# An antibody Fv against a bacterial FHA protein

The starting design is an antibody Fv that sits across several strands and loops of a bacterial FHA protein.

Target, possibly a single domain: MVLSKVVTTIGKPGVAVASITKRHQGHVLAHVEGPDRPLLNGTPMGESPVPLKHGDRITLAGTEMQFEQG

Starting design: VH: QVQLVQSGAEVKKPGASVKVSCKASGYTFDYLVIHWVRQAPGQGLEYMGWIITIIGETNYAQKFQGRVTMTRDTSISTVYMEVRRLRSDDTAVYYCATWKGERHVWGQGTLVTVSS VL: DIVMTQSPSSLSASVGDRVTITCRASQNIENFLHWYQHEPGKAPKLLIYAAKRLKGGVTSRFSGSGSGTDFTLTISTLQPEDFATYYCLQTYDDSKTFGGGTKVDIK

In silico complex, binder last:
Amino acid sequence: MVLSKVVTTIGKPGVAVASITKRHQGHVLAHVEGPDRPLLNGTPMGESPVPLKHGDRITLAGTEMQFEQG
Amino acid sequence: QVQLVQSGAEVKKPGASVKVSCKASGYTFDYLVIHWVRQAPGQGLEYMGWIITIIGETNYAQKFQGRVTMTRDTSISTVYMEVRRLRSDDTAVYYCATWKGERHVWGQGTLVTVSS
Amino acid sequence: DIVMTQSPSSLSASVGDRVTITCRASQNIENFLHWYQHEPGKAPKLLIYAAKRLKGGVTSRFSGSGSGTDFTLTISTLQPEDFATYYCLQTYDDSKTFGGGTKVDIK
């Protein structure tokens, strides 16, 4: 998936939703909805948005994807 | 300490429109899905649709497609739900809600009465 | 739309009774099933989310079980504050369907 927009949402409302926002200091991942938090490199993310680094793996509702800056 | 605070009760005539507001406080408004649910007198809970606050994307339950519009104003952390061409069977308490993790937060409800 | 069939629609029970409420989904919804308590004049209150997870702060008299299509809410020892209407909610697809509700009244 190519992150060309300032804000990208991933997932399905009611099941799991996360957002990736481009800021001047890089991309930020946030949990938006769902009973389970996204996993970042296998660890549930906290309440607050977190910066993403190249190569980070995000799991949302059992689907794994990788963040790449290119 | 997250709250959803809704606008006050409204009385409308058939054919009019109503716009209910839902203000989020105590968290970052951008990271929410806001759901709308109503309950008519003596009836169960009925789902209406959702808005993803950060991008403004919406989805409406089939029954409400074409009559309901949801919008947001991020500058004041508020979503709006408008029902057009009101009928008497639109009389209900309307709720906004978020369903994030175990934090299911509901607004206090807005009674909309549609009568001649 | 995914249809949620909730039963019974009403029941009468005494303080101390064990109460069981069921919801059946018309298709597999995995564990995306939530239980709410609703009193007139108040917002719905979450009891159980993701079929079996007790919301923090909710009394352990409430429990949820099931997955897929068949789900149960149990109140182990009914208390005076538990007389209310209970709803299941599926959030698996865009239809987001509530069960018809179960009104629990004093016998």
């Amino acid at each position: 998936m190519v992150l060309s927009k300032v804000v990208t949402t991933i997932g399905k409302p009611g099941v799991a939703v996360a957002s990736i926002t481009k800021r001047h200091q890089g991309h930020v991942l946030a949990h938006v909805e769902g009973p389970d938090r996204p996993l970042l490199n296998g660890t549930p993310m906290g309440e607050s948005p977190v910066p993403l680094k190249h190569g980070d793996r995000i799991t949302l509702a059992g689907t794994e994807m990788q963040f790449e800056q290119g | 300490q997250v709250q959803l605070v809704q606008s006050g009760a409204e009385v409308k005539k058939p054919g009019a429109s109503v716009k209910v507001s839902c203000k989020a406080s105590g968290y970052t408004f951008d990271y929410l899905v806001i759901h709308w649910v109503r309950q008519a007198p003596g009836q169960g809970l009925e789902y209406m649709g959702w808005i993803i606050t950060i991008i403004g994307e919406t989805n409406y339950a089939q029954k409400f497609q074409g009559r309901v519009t949801m919008t947001r104003d991020t500058s004041i952390s508020t979503v709006y739900m408008e029902v057009r061409r009101l009928r008497s069977d639109d009389t209900a308490v309307y709720y906004c809600a978020t369903w994030k993790g175990e934090r299911h937060v509901w607004g206090q409800g807005t009674l909309v009465t549609v009568s001649s | 739309d995914i249809v949620m069939t909730q039963s019974p629609s009403s029941l009468s029970a005494s303080v101390g009774d064990r109460v069981t409420i069921t919801c059946r989904a018309s298709q597999n919804i995995e564990n995306f099933l939530h239980w709410y308590q609703h009193e007139p004049g108040k917002a719905p209150k979450l009891l159980i989310y993701a079929a079996k997870r007790l919301k923090g702060g909710v009394t352990s008299r409430f429990s949820g079980s099931g997955s897929g299509t068949d789900f149960t809410l149990t109140i182990s020892t009914l208390q005076p504050e538990d007389f209310a209407t209970y709803y299941c909610l599926q959030t698996y697809d865009d239809s987001k369907t509530f069960g018809g509700g179960t009104k629990v009244d004093i016998k």

Residues are numbered sequentially along each chain, without an antibody numbering scheme. The heavy chain covers target strand residues including Val7, Thr9 and Glu33, while the light chain meets the loops around Lys12 and Pro35. All structures and binding changes here are computed predictions, not measurements. Each variant is compared with the parent, the best design up to that point.

## Heavy-chain CDR-H1 and its partners

What happens with heavy-chain Val33Phe and light-chain Tyr49Phe? The variant scores below the parent. Val33 rests against target Glu33, and phenylalanine also reaches Pro13, Val17 and Val32. However, heavy-chain His35, Ile52 and Lys100 lose packing, which suggests crowding. Light-chain Phe49 keeps only a faint contact with target Pro35, so either mutation could be responsible.

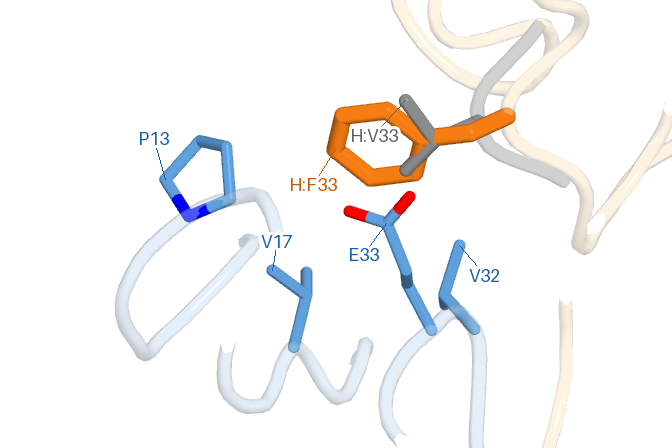
Heavy-chain Val33Phe near target Pro13, Val17, Val32 and Glu33, with the old side chain gray, the new one orange and the target blue. Throughout, dashed lines are the polar contacts of just the one model drawn; the description keeps to bonds found in a majority of the models.

How does heavy-chain Val33Leu fare with heavy-chain Arg103Met? It ranks lower. Leucine adds contact with target Pro13, but the same neighbors lose packing, again hinting at limited room. Neutral methionine also gives up the salt bridge from Arg103 to target Glu47.

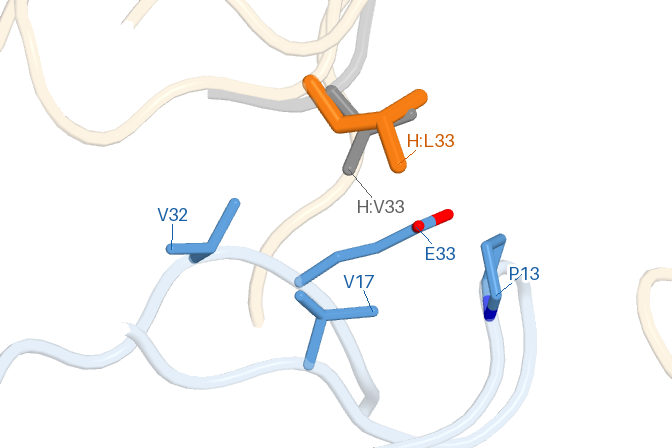
Heavy-chain Val33Leu with target Pro13, Val17, Val32 and Glu33.

What does heavy-chain Tyr31Phe do alone? It is predicted to diminish binding. The ring still lies against target Ala30 and Pro49, but without its hydroxyl it cannot hydrogen-bond to Arg23, the likely cause.

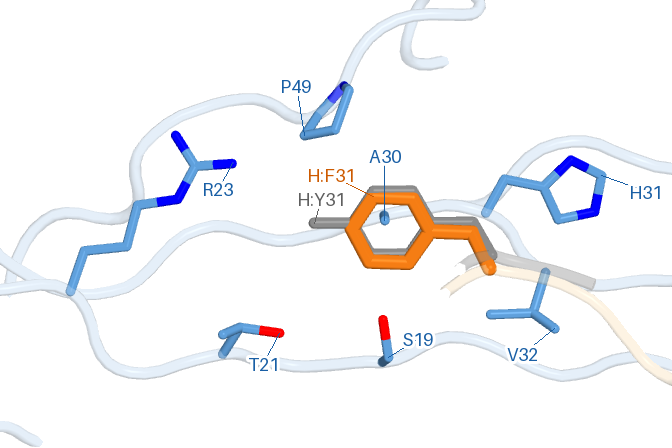
Heavy-chain Tyr31Phe with target Arg23, Ala30 and Pro49.

## The target's proline loops and adjoining strands

What follows from heavy-chain Ile52Val and Arg103Ile with light-chain Phe32Leu and Thr91Arg? The variant ranks far lower, and no reliable complex emerges. The original residues contact target Pro13, Glu47, Val15 and Pro35, and Gly14, respectively. With all these sites altered, the loss cannot be assigned to one.

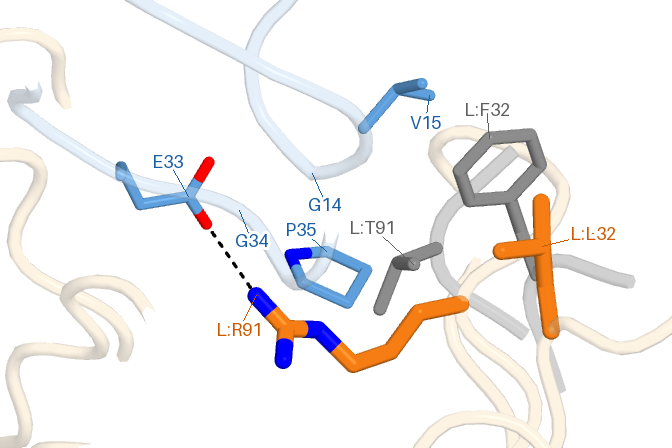
Light-chain Thr91Arg and Phe32Leu with target Gly14, Val15, Glu33 and Pro35.

What if heavy-chain Tyr31Phe accompanies light-chain Tyr49Trp? The predicted effect is strongly negative. The bond to target Arg23 disappears again. Tryptophan still meets target Pro35, but light-chain Ala50 loses that proline and Thr91 loses its hydrogen bond to Gly14. Since Tyr31Phe alone costs less, the larger ring probably adds to the loss.

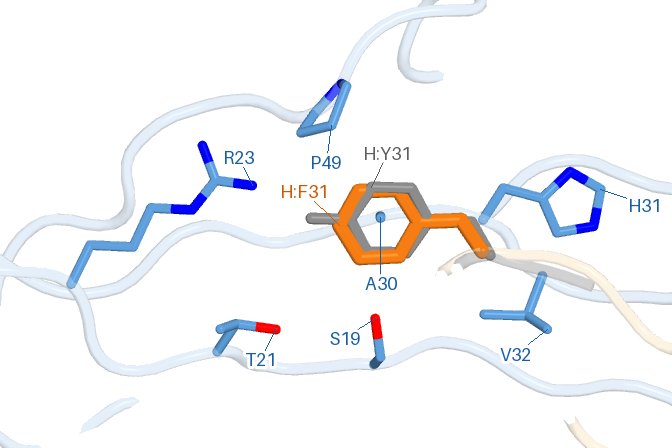
Heavy-chain Tyr31Phe beside target Arg23, Ala30 and Pro49.

How do heavy-chain Trp50Thr and Ile52Val perform? They score far below the parent, and the binding geometry is uncertain. Both original side chains press on target Pro13, so shrinking them together plausibly strips away its nonpolar cover.

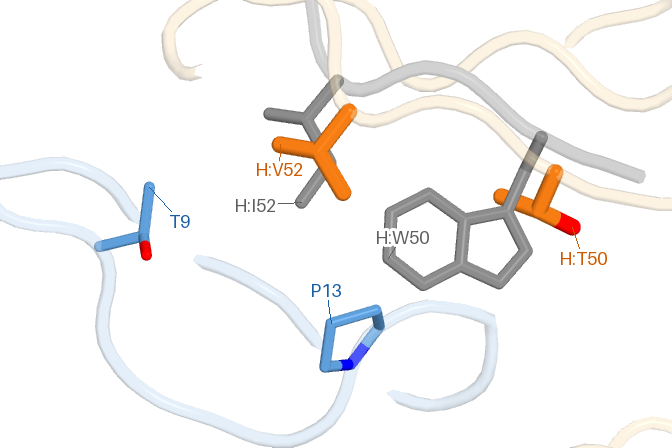
Heavy-chain Ile52Val and Trp50Thr with target Thr9 and Pro13.

What is the effect of light-chain Tyr49Asp? The variant is a poorer predicted binder. This framework tyrosine lies against target Pro35, which aspartate only grazes, and light-chain Phe32 and Ala50 lose the proline too. New heavy-chain contacts do not compensate. A short, charged group seems ill suited to proline's hydrocarbon ring.

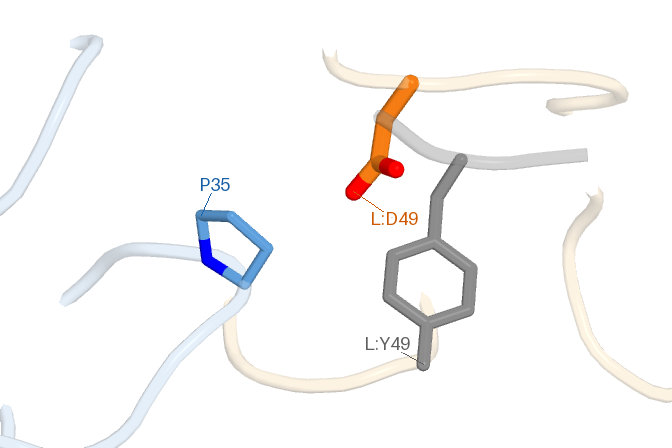
Light-chain Tyr49Asp with target Pro35.

What about heavy-chain Tyr31Lys and Ile54Asn with light-chain Tyr49Phe and Tyr92Ala? This combination ranks far lower and cannot be placed confidently on the target. Lysine would bring positive charge toward target Arg23, and asparagine a polar group toward Val7, but these are only possible explanations.

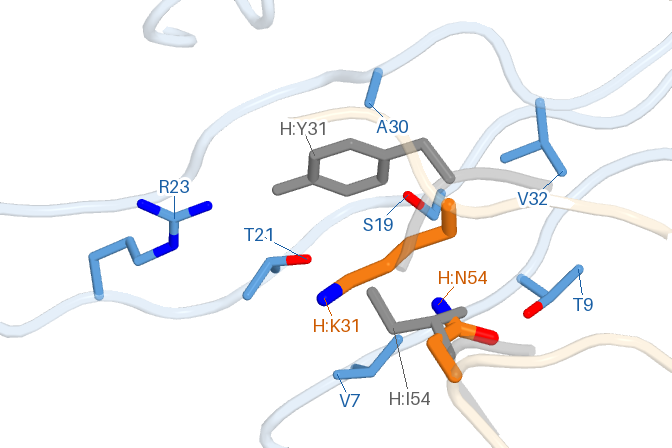
Heavy-chain Tyr31Lys and Ile54Asn with target Val7, Thr9, Arg23 and Ala30.

## Light-chain CDR-L1 and heavy-chain CDR-H2

What does light-chain Ile29Val change? It scores above the parent and is carried forward. Neither residue makes a lasting target contact, so the contacts do not explain the gain. An effect on the shape of CDR-L1 is possible.

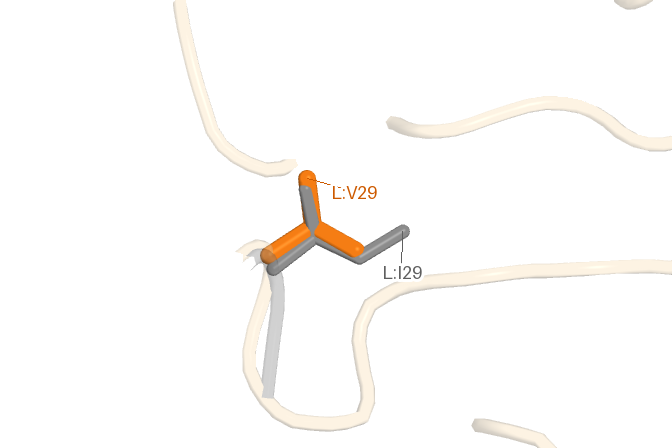
Light-chain Ile29Val, with no target residue close enough to draw.

How does heavy-chain Thr53Val fare with light-chain Phe32Tyr? The pair is predicted to boost binding, and both join the parent. Heavy-chain position 53 stays out of steady contact. Tyrosine preserves the packing on target Val15 and Pro35, while light-chain Arg53 gains a hydrogen bond to the Pro35 backbone.

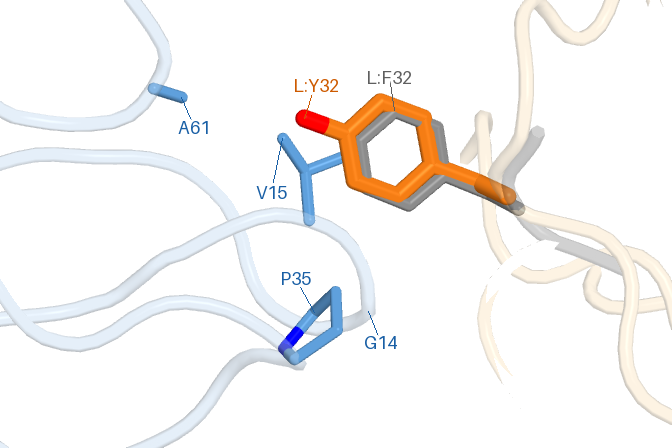
Light-chain Phe32Tyr with target Gly14, Val15, Pro35 and Ala61.

What happens on reverting with light-chain Tyr32Phe? The variant ranks about level, so the parent keeps tyrosine. The packing remains, although light-chain Arg53 loses its new hydrogen bond. This suggests that either ring serves and that heavy-chain Thr53Val supplied much of the preceding gain, for reasons the contacts leave open.

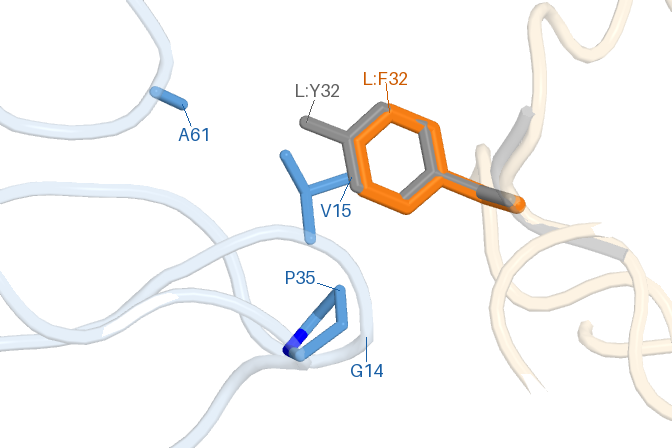
Light-chain Tyr32Phe with target Gly14, Val15, Pro35 and Ala61.

## The CDR3 loops and their surroundings

What comes of heavy-chain Ile52Thr and Gly101His with light-chain Thr91Arg and Tyr92Ser? The variant scores far below the parent. Histidine keeps the backbone bond to target Gly34 and adds contacts with Arg37 and Glu47. Arginine forms a salt bridge with target Glu33, but heavy-chain His35 loses its hold on that glutamate. The original contacts of the mutated residues with target Pro13, Gly14 and the Lys12 backbone also go, apparently outweighing the additions.

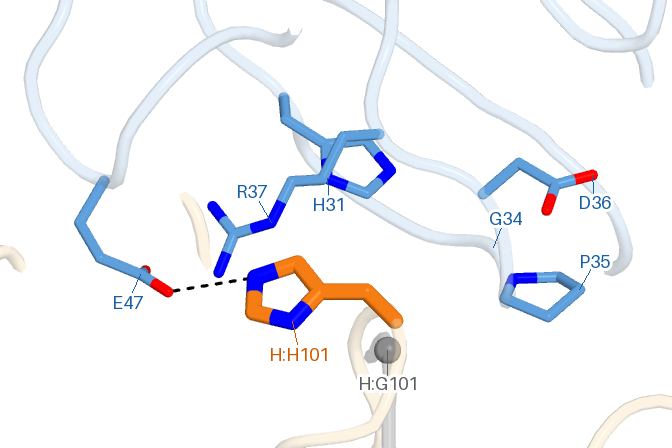
Heavy-chain Gly101His with target Gly34, Arg37 and Glu47.

How do heavy-chain Tyr31Lys, Leu32Met and Ile54Leu do with light-chain Tyr92Lys? They make a poorer predicted binder. Lys31 replaces the hydrogen bond to target Arg23 with a nearby like charge, and Lys92 loses the backbone bond to target Lys12. Leu54 reaches target Thr9 as well as Val7, but heavy-chain Ile55 loses Val7. Met32, like leucine, only brushes target Val32. Repulsion is a plausible contributor.

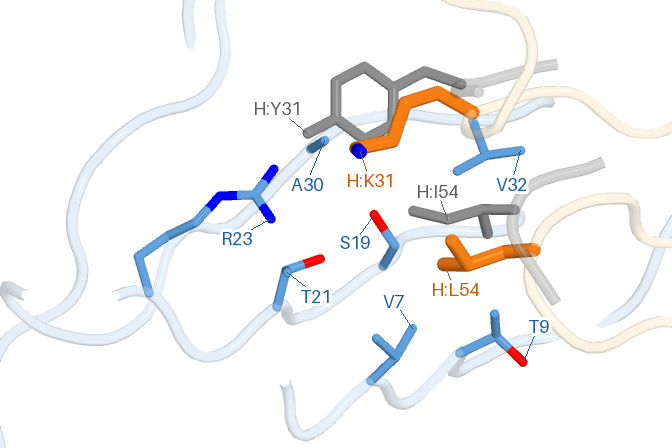
Heavy-chain Tyr31Lys and Ile54Leu with target Val7, Thr9, Arg23 and Ala30.

What does heavy-chain Trp99Phe do alone? Its predicted effect is strongly negative. Both rings merely skim target Glu33 and Gly34, yet heavy-chain His35 loses packing on Glu33, and light-chain Tyr49 and Ala50 lose Pro35. In this parent, tryptophan may support the residues around it.

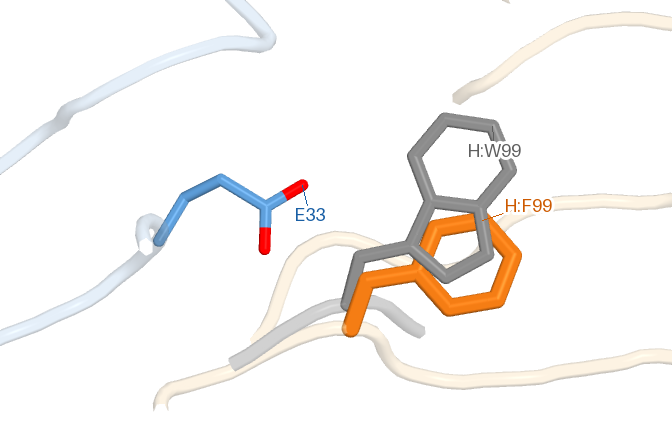
Heavy-chain Trp99Phe with target Glu33.

And heavy-chain Lys100Gly? It ranks far lower. Lysine hydrogen-bonds to the backbone of target His31 and lies along His31 and Val32, whereas glycine hardly reaches this strand. Losing the long side chain, and perhaps loosening CDR-H3, probably accounts for the drop.

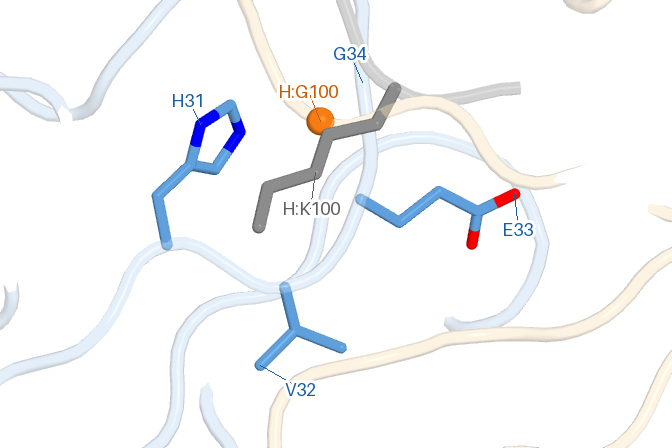
Heavy-chain Lys100Gly with target His31, Val32, Glu33 and Gly34.

What results from heavy-chain Leu32Tyr and Trp99Phe with light-chain Tyr92Glu and Ser95Pro? The variant scores above the parent and replaces it. Glu92 retains the backbone bond to target Lys12 and adds a salt bridge, and light-chain Asp93 now pairs with that lysine too. Heavy-chain Tyr32 and Phe99 touch the target only lightly, and light-chain Pro95 makes no steady contact. Charge pairing is an attractive explanation, but no mutation can take sole credit. Trp99Phe, costly alone, is evidently tolerated in this company.

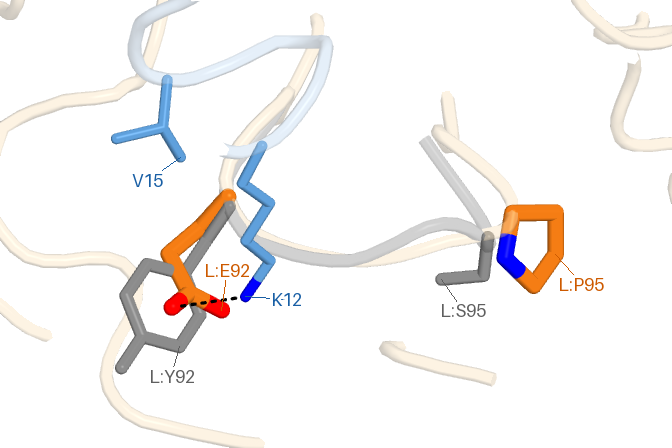
Light-chain Tyr92Glu and Ser95Pro with target Lys12 and Val15.

What does light-chain Thr91Arg do by itself? It is predicted to diminish binding sharply. Arginine trades threonine's hydrogen bond and packing at target Gly14 for contacts with Val15 and a salt bridge to Glu33. Meanwhile, heavy-chain His35 loses packing on Glu33, light-chain Asp93 loses its bridge to Lys12, and light-chain Lys96 shifts its bond from Pro13 to Gly14. The long side chain seems to disrupt more than its charge repays.

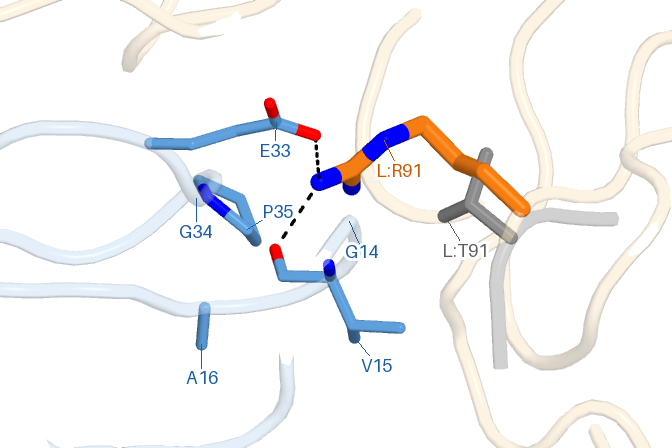
Light-chain Thr91Arg with target Gly14, Val15, Glu33 and Pro35.

## The whole interface

The best design carries heavy-chain Leu32Tyr, Thr53Val and Trp99Phe with light-chain Ile29Val, Phe32Tyr, Tyr92Glu and Ser95Pro. It ranks far higher than the start, and its interface is predicted with confidence.

Final design: VH: QVQLVQSGAEVKKPGASVKVSCKASGYTFDYYVIHWVRQAPGQGLEYMGWIIVIIGETNYAQKFQGRVTMTRDTSISTVYMEVRRLRSDDTAVYYCATFKGERHVWGQGTLVTVSS VL: DIVMTQSPSSLSASVGDRVTITCRASQNVENYLHWYQHEPGKAPKLLIYAAKRLKGGVTSRFSGSGSGTDFTLTISTLQPEDFATYYCLQTEDDPKTFGGGTKVDIK

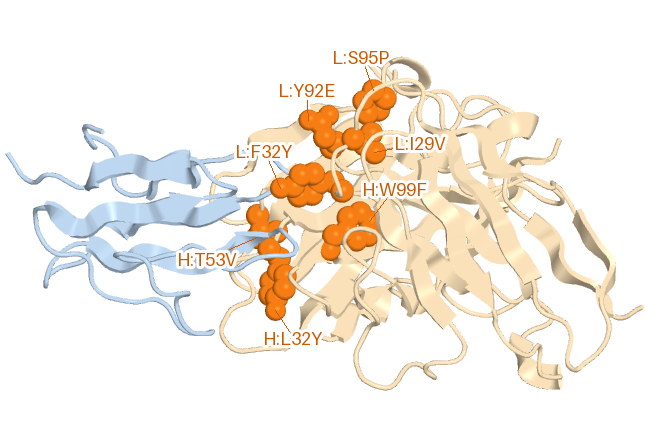
The final complex, with the target pale blue, the binder pale orange and side chains that differ from the start as orange spheres.

On the heavy chain, the predictions favor tyrosine at 31 to bond with target Arg23, and compact Val33 beside His35 at target Glu33. Trp50 and Ile52 provide nonpolar cover for target Pro13, as Ile54 and Ile55 do for Val7. Long Lys100 follows the target strand from His31, and Gly101 bonds to the Gly34 backbone.

On the light chain, they favor aromatic rings at 32 and 49 around target Pro35, Arg53 opposite Asp36, small Thr91 against Gly14, Lys96 at the Pro13 backbone, and acidic residues at 92 and 93 facing Lys12.

They disfavor positive charge near target Arg23 or Lys12, aspartate against Pro35, extra bulk at heavy-chain 33 or light-chain 91, and heavy-chain Phe99 without its accompanying mutations. Added contacts tend not to pay when they displace existing ones, especially around target Glu33.